Nanobody design against an RNA-binding protein from Piscirickettsiaceae

An alanine near the end of a helix sits at the centre of the binding site on this RNA-binding protein from Piscirickettsiaceae, flanked by a second helix and nearby loops. The binder is a 113-residue nanobody. All structures and outcomes here are computed predictions, and none comes from an assay.

Target: MALTIQQKKALRGLAHHLNPVIQIGAKGVTDALMDELNSTLDHHELIKIRINEGDREERKAIIEAVVNATGAELVQSIGKVFVLFRRNPEKKDSDFAQLR

Starting nanobody: EVQLVESGGGVVQPGGSLRLSCVASRITDDDQVTAWYRQTPGNQRDWLATINDKDKIVYADSVKGRFTVSRDNAKNTVYLQMNSLRPEDTALYYCRDQRHRYWGQGTLVTVSS

Backbone model:
Amino acid sequence: MALTIQQKKALRGLAHHLNPVIQIGAKGVTDALMDELNSTLDHHELIKIRINEGDREERKAIIEAVVNATGAELVQSIGKVFVLFRRNPEKKDSDFAQLR
Amino acid sequence: EVQLVESGGGVVQPGGSLRLSCVASRITDDDQVTAWYRQTPGNQRDWLATINDKDKIVYADSVKGRFTVSRDNAKNTVYLQMNSLRPEDTALYYCRDQRHRYWGQGTLVTVSS
Repeated sequence: MALTIQQKKALRGLAHHLNPVIQIGAKGVTDALMDELNSTLDHHELIKIRINEGDREERKAIIEAVVNATGAELVQSIGKVFVLFRRNPEKKDSDFAQLR
Repeated sequence: EVQLVESGGGVVQPGGSLRLSCVASRITDDDQVTAWYRQTPGNQRDWLATINDKDKIVYADSVKGRFTVSRDNAKNTVYLQMNSLRPEDTALYYCRDQRHRYWGQGTLVTVSS
């Protein structure tokens, strides 16, 4: 289920106040990173990630790999930072229950 | 609204093979992004592989070359072919709908000598 344009716009507004909770370093996308990403998405649903290394094309490839592996929606990508959203319906205290 | 059922688990010797199945019993015709995970007691679920709605597949480094994911859309089934199994592959294996966020109940794989 894809987010509507209005839903993405709302999520971008919320994301402005987030600090990156995950940093992707020189090793790129590793098993440990993927486990951390999936766990963090389940706990927080809307997260900001920083890519510390690589040029623009390398960062674009990293974002694509992460999106494909997690199934998350790419909410925003600005410079070295991108924002992912993935609803966790098992999360009882979700701020995003309306997005199902 | 989507239910996932894993099957195909069992006991095999080291070096053996198994094919797991993940059947979706209520399809919404939405994007189907299916991931495989496994879990050992006392640990979190570890991600293994994902097949997205365009059949792009991403594997964890720990299983790349030994495990293969495939999809049969006519059967609403995603498969995990596991080859060259090792005792450390012993775990409860889950499939998950990454975008609808449903987990299956799991199927147990035991690799023992």

Numbering is sequential along each chain, without an antibody scheme. Each trial mutates the incumbent, the best nanobody so far. Mutations come in sets, so their individual effects can only be inferred.

Trial 1 is D30Y/V33L/T50Y. In CDR1, D30 grazes target M1 and V33 rests on target G71; in CDR2, T50 lies against target A69 and hydrogen-bonds to its backbone. Predicted affinity is far lower, and no reliable pose emerges. Tyrosine may be too large for the space beside that alanine.

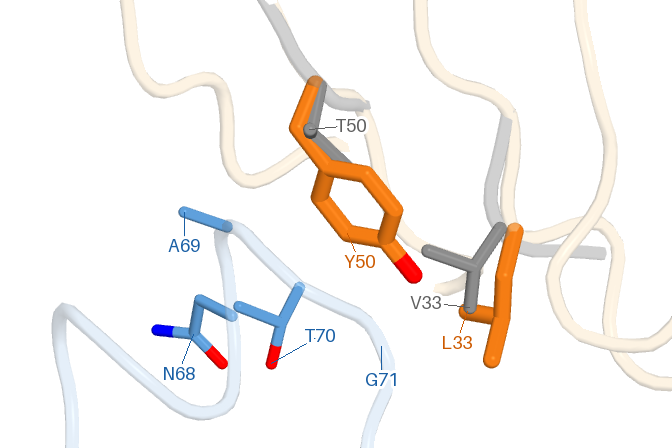
T50Y and V33L overlaid on the earlier pose near target A69 and G71, with old side chains gray, new ones orange and target residues blue. Each close-up shows one of several predicted models, with close polar atoms joined by dashes; the text follows the consensus of the predictions, so the two can differ.

Trial 2 makes D31P/V58K/H100V. Binder D31 hydrogen-bonds to the backbone of target M1, V58 in CDR2 covers target N68 and A69, and H100 in CDR3 brushes target P89. Predicted affinity decreases sharply, leaving the pose uncertain. A lysine charge probably suits the small A69 patch poorly.

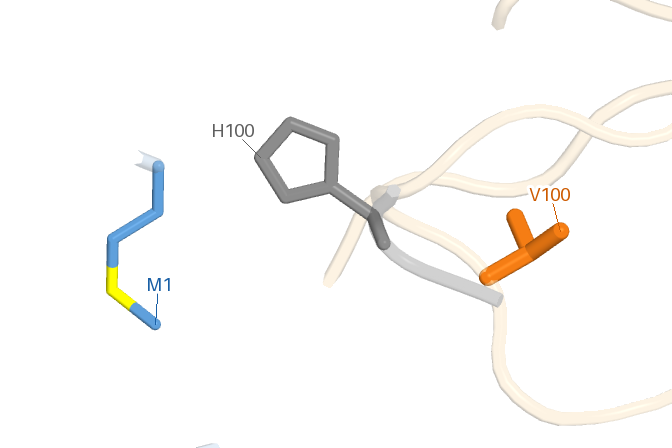
H100V overlaid on the earlier pose, with target M1.

In trial 3, K56S/R96N/R101Y, binder K56 starts out in a salt bridge with target E64. In CDR3, R96 pairs with target D42, close to the positive target R86, and R101 leans on target P89. The set is expected to reduce affinity greatly and yields no dependable pose. Losing both salt bridges together may be responsible.

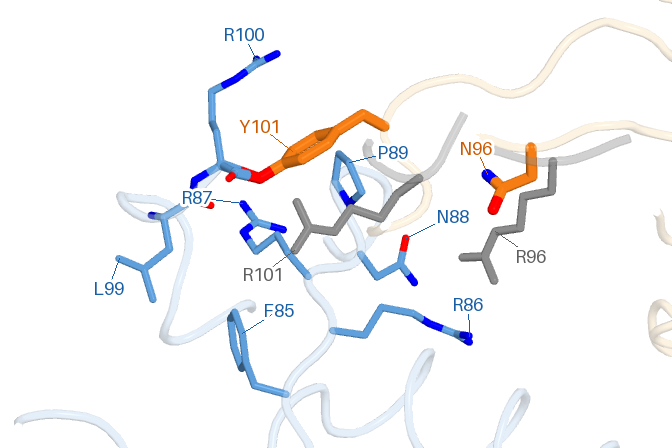
R101Y and R96N with target R86, N88 and P89.

Trial 4 tests D31L/N52Q/H100Y. Binder D31 bonds to the backbone of target M1, N52 in CDR2 hydrogen-bonds to target N68, and H100 skims target P89. Predicted affinity is much lower, with no settled binding mode. Glutamine keeps the amide, but its extra length may misplace it.

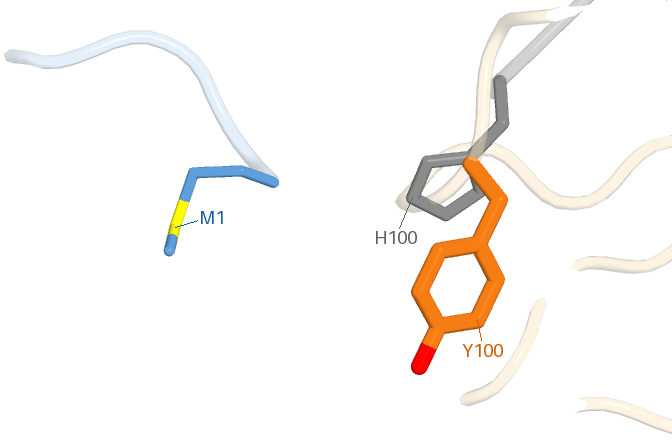
H100Y with target M1.

Trial 5 introduces D29V/T34I/K56I. Binder D29 and T34, in CDR1, have no lasting target contact, while K56 pairs with target E64. Predicted affinity increases, and this variant becomes the incumbent. I56 packs against target N68, suggesting that a branched hydrocarbon can replace the exposed salt bridge. V29 and I34 make no steady contact, though they could contribute by shaping the loop.

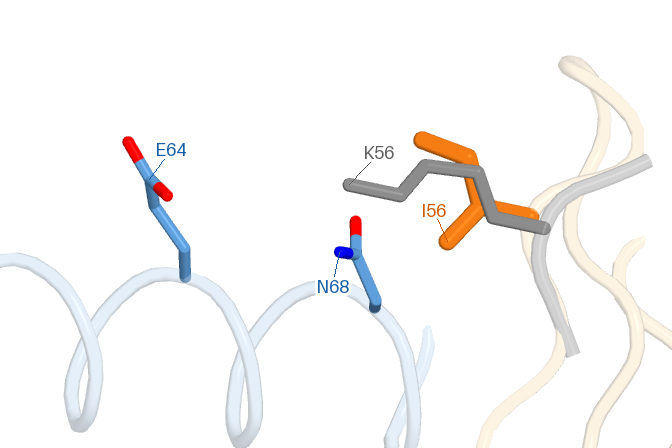
K56I with target E64 and N68.

Trial 6 is D55G/R96S/H100L. Binder D55 has no steady partner, R96 pairs with target D42, and H100 grazes target M1, P89 and R100. These mutations are expected to enhance affinity and are carried forward. G55 and S96 make no steady contact, L100 brushes P89, and binder Q98 loses a backbone hydrogen bond to target R86. Binder R101 now lies against R86 and forms the salt bridge with D42, which probably compensates for the missing arginine.

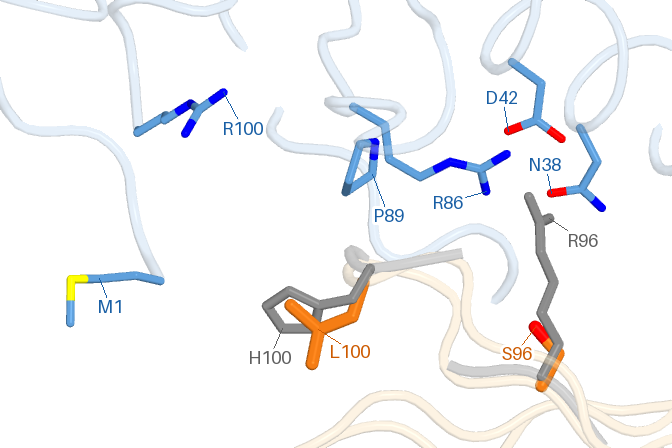
R96S and H100L with target D42, R86 and P89.

Trial 7 makes V58P/L100I/R101Y. Binder V58 covers target N68 and A69, L100 brushes target P89, and R101 pairs with target D42 while resting on R86 and P89. Predicted affinity is lower. P58 keeps the packing, I100 remains peripheral, and Y101 hydrogen-bonds to D42 and lies along target N88 to E90. Binder Q98 gains a bond to R86, but Q98 and R99 lose theirs to the backbone of target A69 and G71. Those losses and the missing salt bridge may outweigh the new contacts.

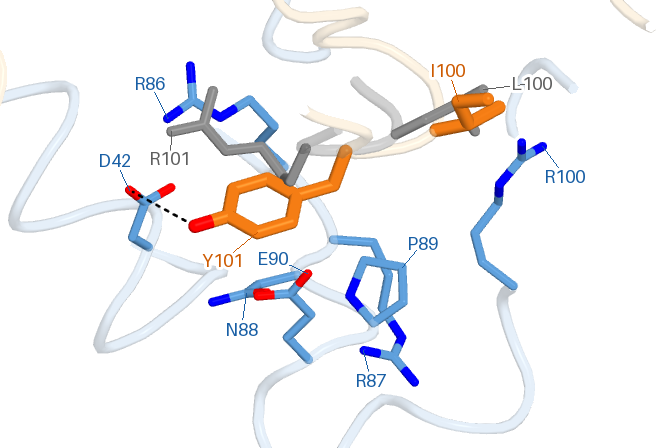
R101Y and L100I with target D42, N88, P89 and E90.

In trial 8, V33I/I56L/L100F, the original residues touch target G71, N68 and, lightly, P89, respectively. Predicted affinity decreases. I33 and L56 keep the same partners and F100 only grazes target M1 and P89, while binder R99 loses its bond to the G71 backbone. The reshaped side chains may nudge CDR3 without adding useful packing.

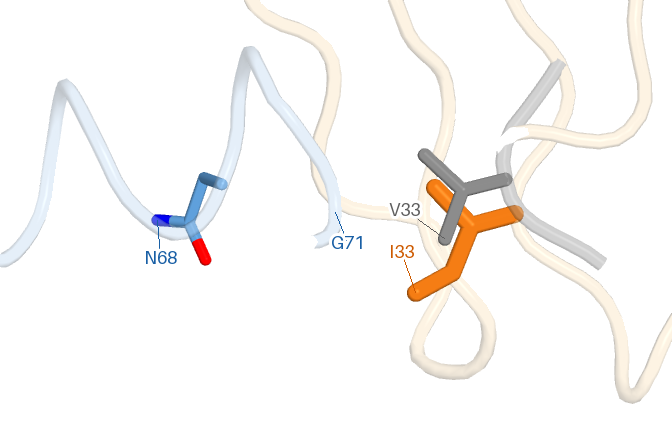
V33I with target N68 and G71.

Trial 9 tests T50K/I56L/R101K. Binder T50 holds the backbone of target A69, I56 rests on target N68, and R101 pairs with target D42. Predicted affinity is far lower, and the pose cannot be placed reliably. K101 conserves the charge, so a long, charged residue at position 50 is the more obvious suspect.

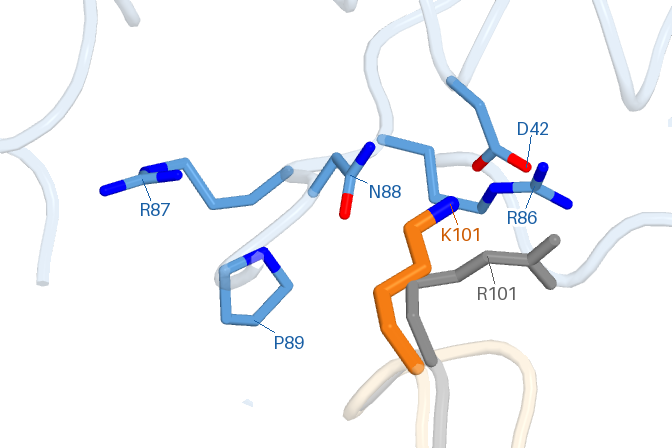
R101K overlaid on the earlier pose, with target D42, R86 and P89.

Trial 10 is T50W/V58Q/Q98W. Binder T50 and V58 both meet target A69, while Q98 in CDR3 hydrogen-bonds to target N38 and the A69 backbone and rests on T70. The combination is expected to reduce affinity severely. No convincing pose forms, perhaps because the tryptophans crowd the helix end and cannot reproduce its hydrogen bonds.

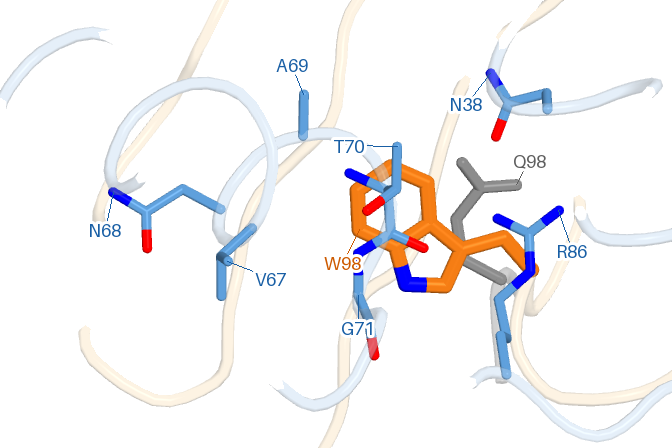
Q98W overlaid on the earlier pose, with target N38, A69 and T70.

Trial 11 makes T50L/V58I/Q98S, replacing the same three residues around target A69. Predicted affinity decreases steeply, again without a reliable pose. Bulk alone seems an incomplete explanation: leucine has no hydroxyl, and serine is probably too short to span target N38 and A69.

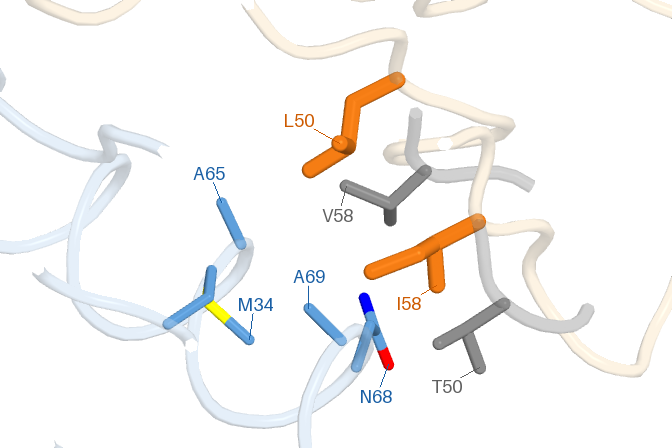
V58I and T50L with target M34, A65, N68 and A69.

Trial 12 introduces I56D/Q98S/R101N. Binder I56 packs on target N68, Q98 links target N38 and A69, and R101 pairs with target D42. Predicted affinity is much lower and the pose is unresolved. Shorter side chains likely give up the CDR3 anchors, and D56 may be repelled by target E64.

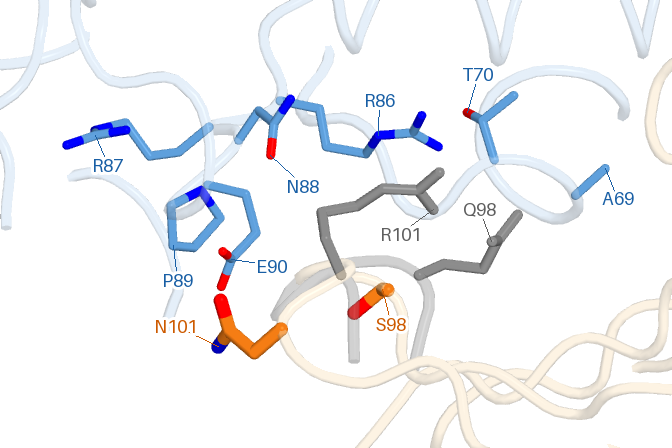
R101N and Q98S overlaid on the earlier pose, with target A69, T70, R86 and P89.

In trial 13, V33T/N52S/Q98Y, the outgoing residues contact target G71, N68, and N38, A69 and T70, respectively. Predicted affinity decreases greatly, and the nanobody adopts a different pose. T33 hydrogen-bonds to target H44 and S52 grazes target V21. Y98 packs on target L18, V21 and H44 and bonds to the backbone of N19 and K48. These contacts apparently do not make up for the original site.

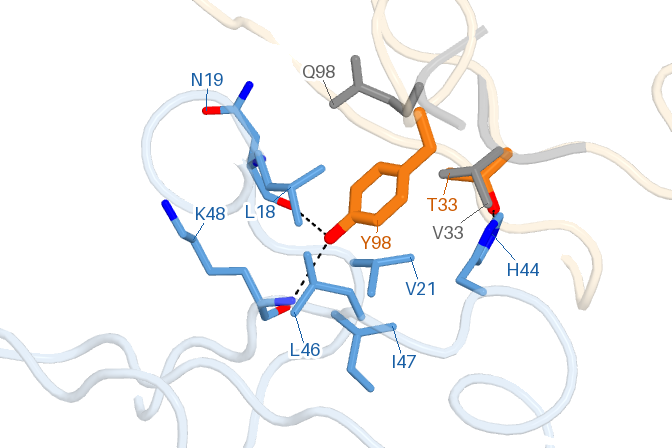
Q98Y and V33T with target L18, V21, H44 and K48, the old binder overlaid on the new pose.

Trial 14 tests T50V/N52M/R101K. The residues replaced bond to the target's A69 backbone, N68 and D42, in that order. Predicted affinity is far lower, with no trustworthy pose. Valine matches threonine in size, which hints that the hydroxyl matters, although methionine also removes the amide facing N68.

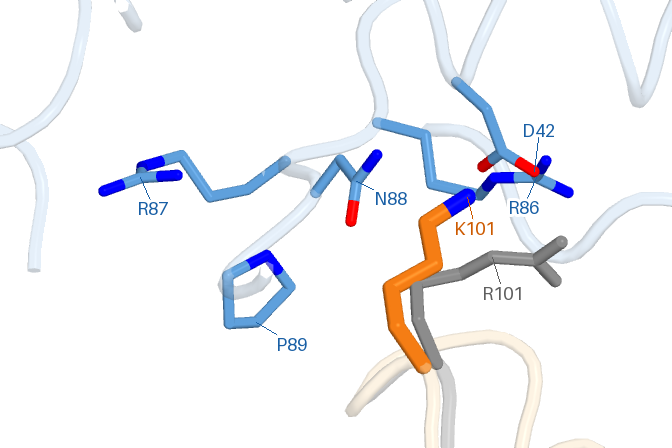
R101K overlaid on the earlier pose, with target D42, R86 and N88.

Trial 15 is T50Y/N52E/R101G, again replacing the partners of target A69, N68 and D42. It is expected to reduce affinity by a wide margin, and no pose is well defined. Crowding at A69, an acid beside N68 and loss of the salt bridge could each contribute.

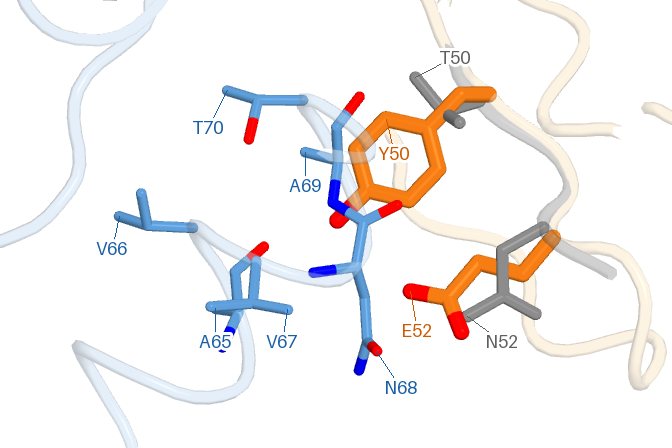
T50Y and N52E overlaid on the earlier pose, with target A65 to T70.

Trial 16 makes V58A/R99K/L100V. Binder V58 covers target N68 and A69, R99 bonds to the backbone of target G71, and L100 brushes target P89. Predicted affinity is much lower. A58 reaches only A69, K99 and V100 make only glancing contacts, and binder Q98 loses its bond to the A69 backbone. Smaller side chains seem to loosen the hold on the helix end.

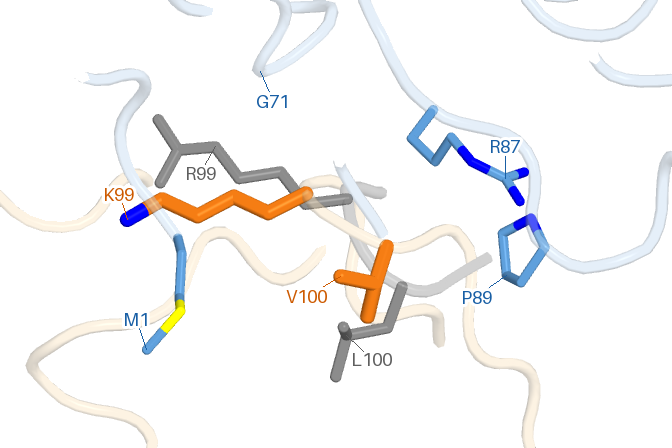
R99K and L100V with target M1, G71, R87 and P89.

Trial 17 introduces T28I/S96R/R101A. Binder T28 and S96 have no steady contact, while R101 pairs with target D42 and presses against the like-charged R86 and against P89. Predicted affinity is higher, giving a new incumbent. R96 takes back the salt bridge, still near R86, while A101 skims target N88 to E90 and I28 has no steady partner. One arginine appears sufficient, and position 96 may present it better.

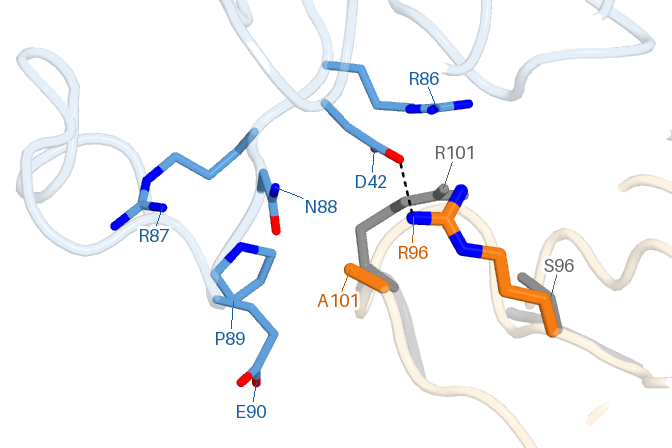
R101A and S96R with target D42, R86 and P89.

Trial 18 tests N52Q/I56Q/V58W. All three CDR2 residues touch target N68, and V58 also meets target A69. Predicted affinity decreases sharply, with no reliable pose. Longer and bulkier side chains probably disturb the close fit along this helix.

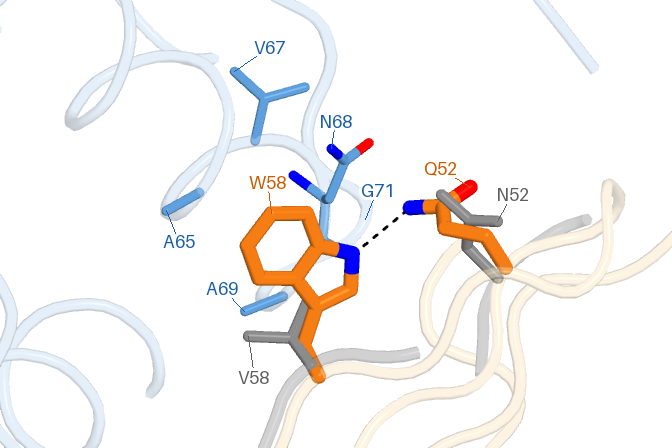
V58W and N52Q with target A65, N68 and A69.

The best design is the one from trial 17, which differs from the start by T28I/D29V/T34I/D55G/K56I/H100L/R101A. Its predicted affinity is far higher than the starting nanobody's, and its interface is modelled with confidence.

Final nanobody: EVQLVESGGGVVQPGGSLRLSCVASRIIVDDQVIAWYRQTPGNQRDWLATINDKGIIVYADSVKGRFTVSRDNAKNTVYLQMNSLRPEDTALYYCRDQRLAYWGQGTLVTVSS

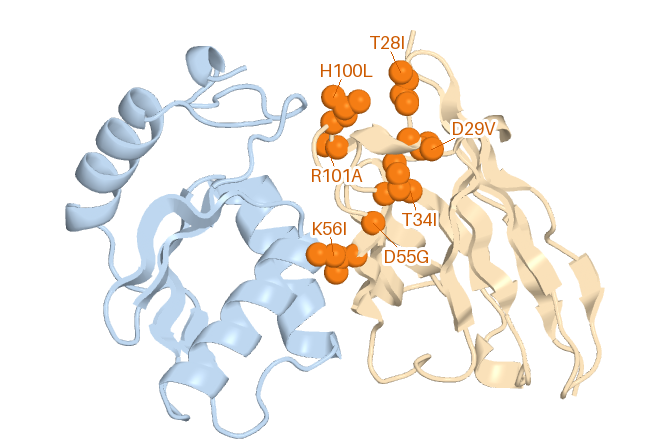
The final complex, with the target pale blue, the binder pale orange and side chains that differ from the start as orange spheres.

The predictions favor a close fit around target N68 to G71. Binder T50 and Q98 supply hydrogen bonds to the A69 backbone, N52 offers a short amide to N68, and V33, I56 and V58 provide compact, branched packing. Target D42 is best met by an arginine, at binder position 96 in the best design, with a small residue at 101.

The framework, never mutated here, carries the rest. Binder Y37 joins Q98 in bonding to target N38, W47 packs on target M34 and A69, and D61 and S62 bond to target D31. Binder D46 and D61 remain near the like charges of target D35 and D31.

The predictions argue against bulk or charge beside target A69 and against leaving D42 without a salt bridge. Every set that changes binder position 50, 52, 58 or 98 has lower predicted affinity, even with conservative replacements, though none isolates a single mutation. The favored designs keep those four residues and vary the edges of the interface.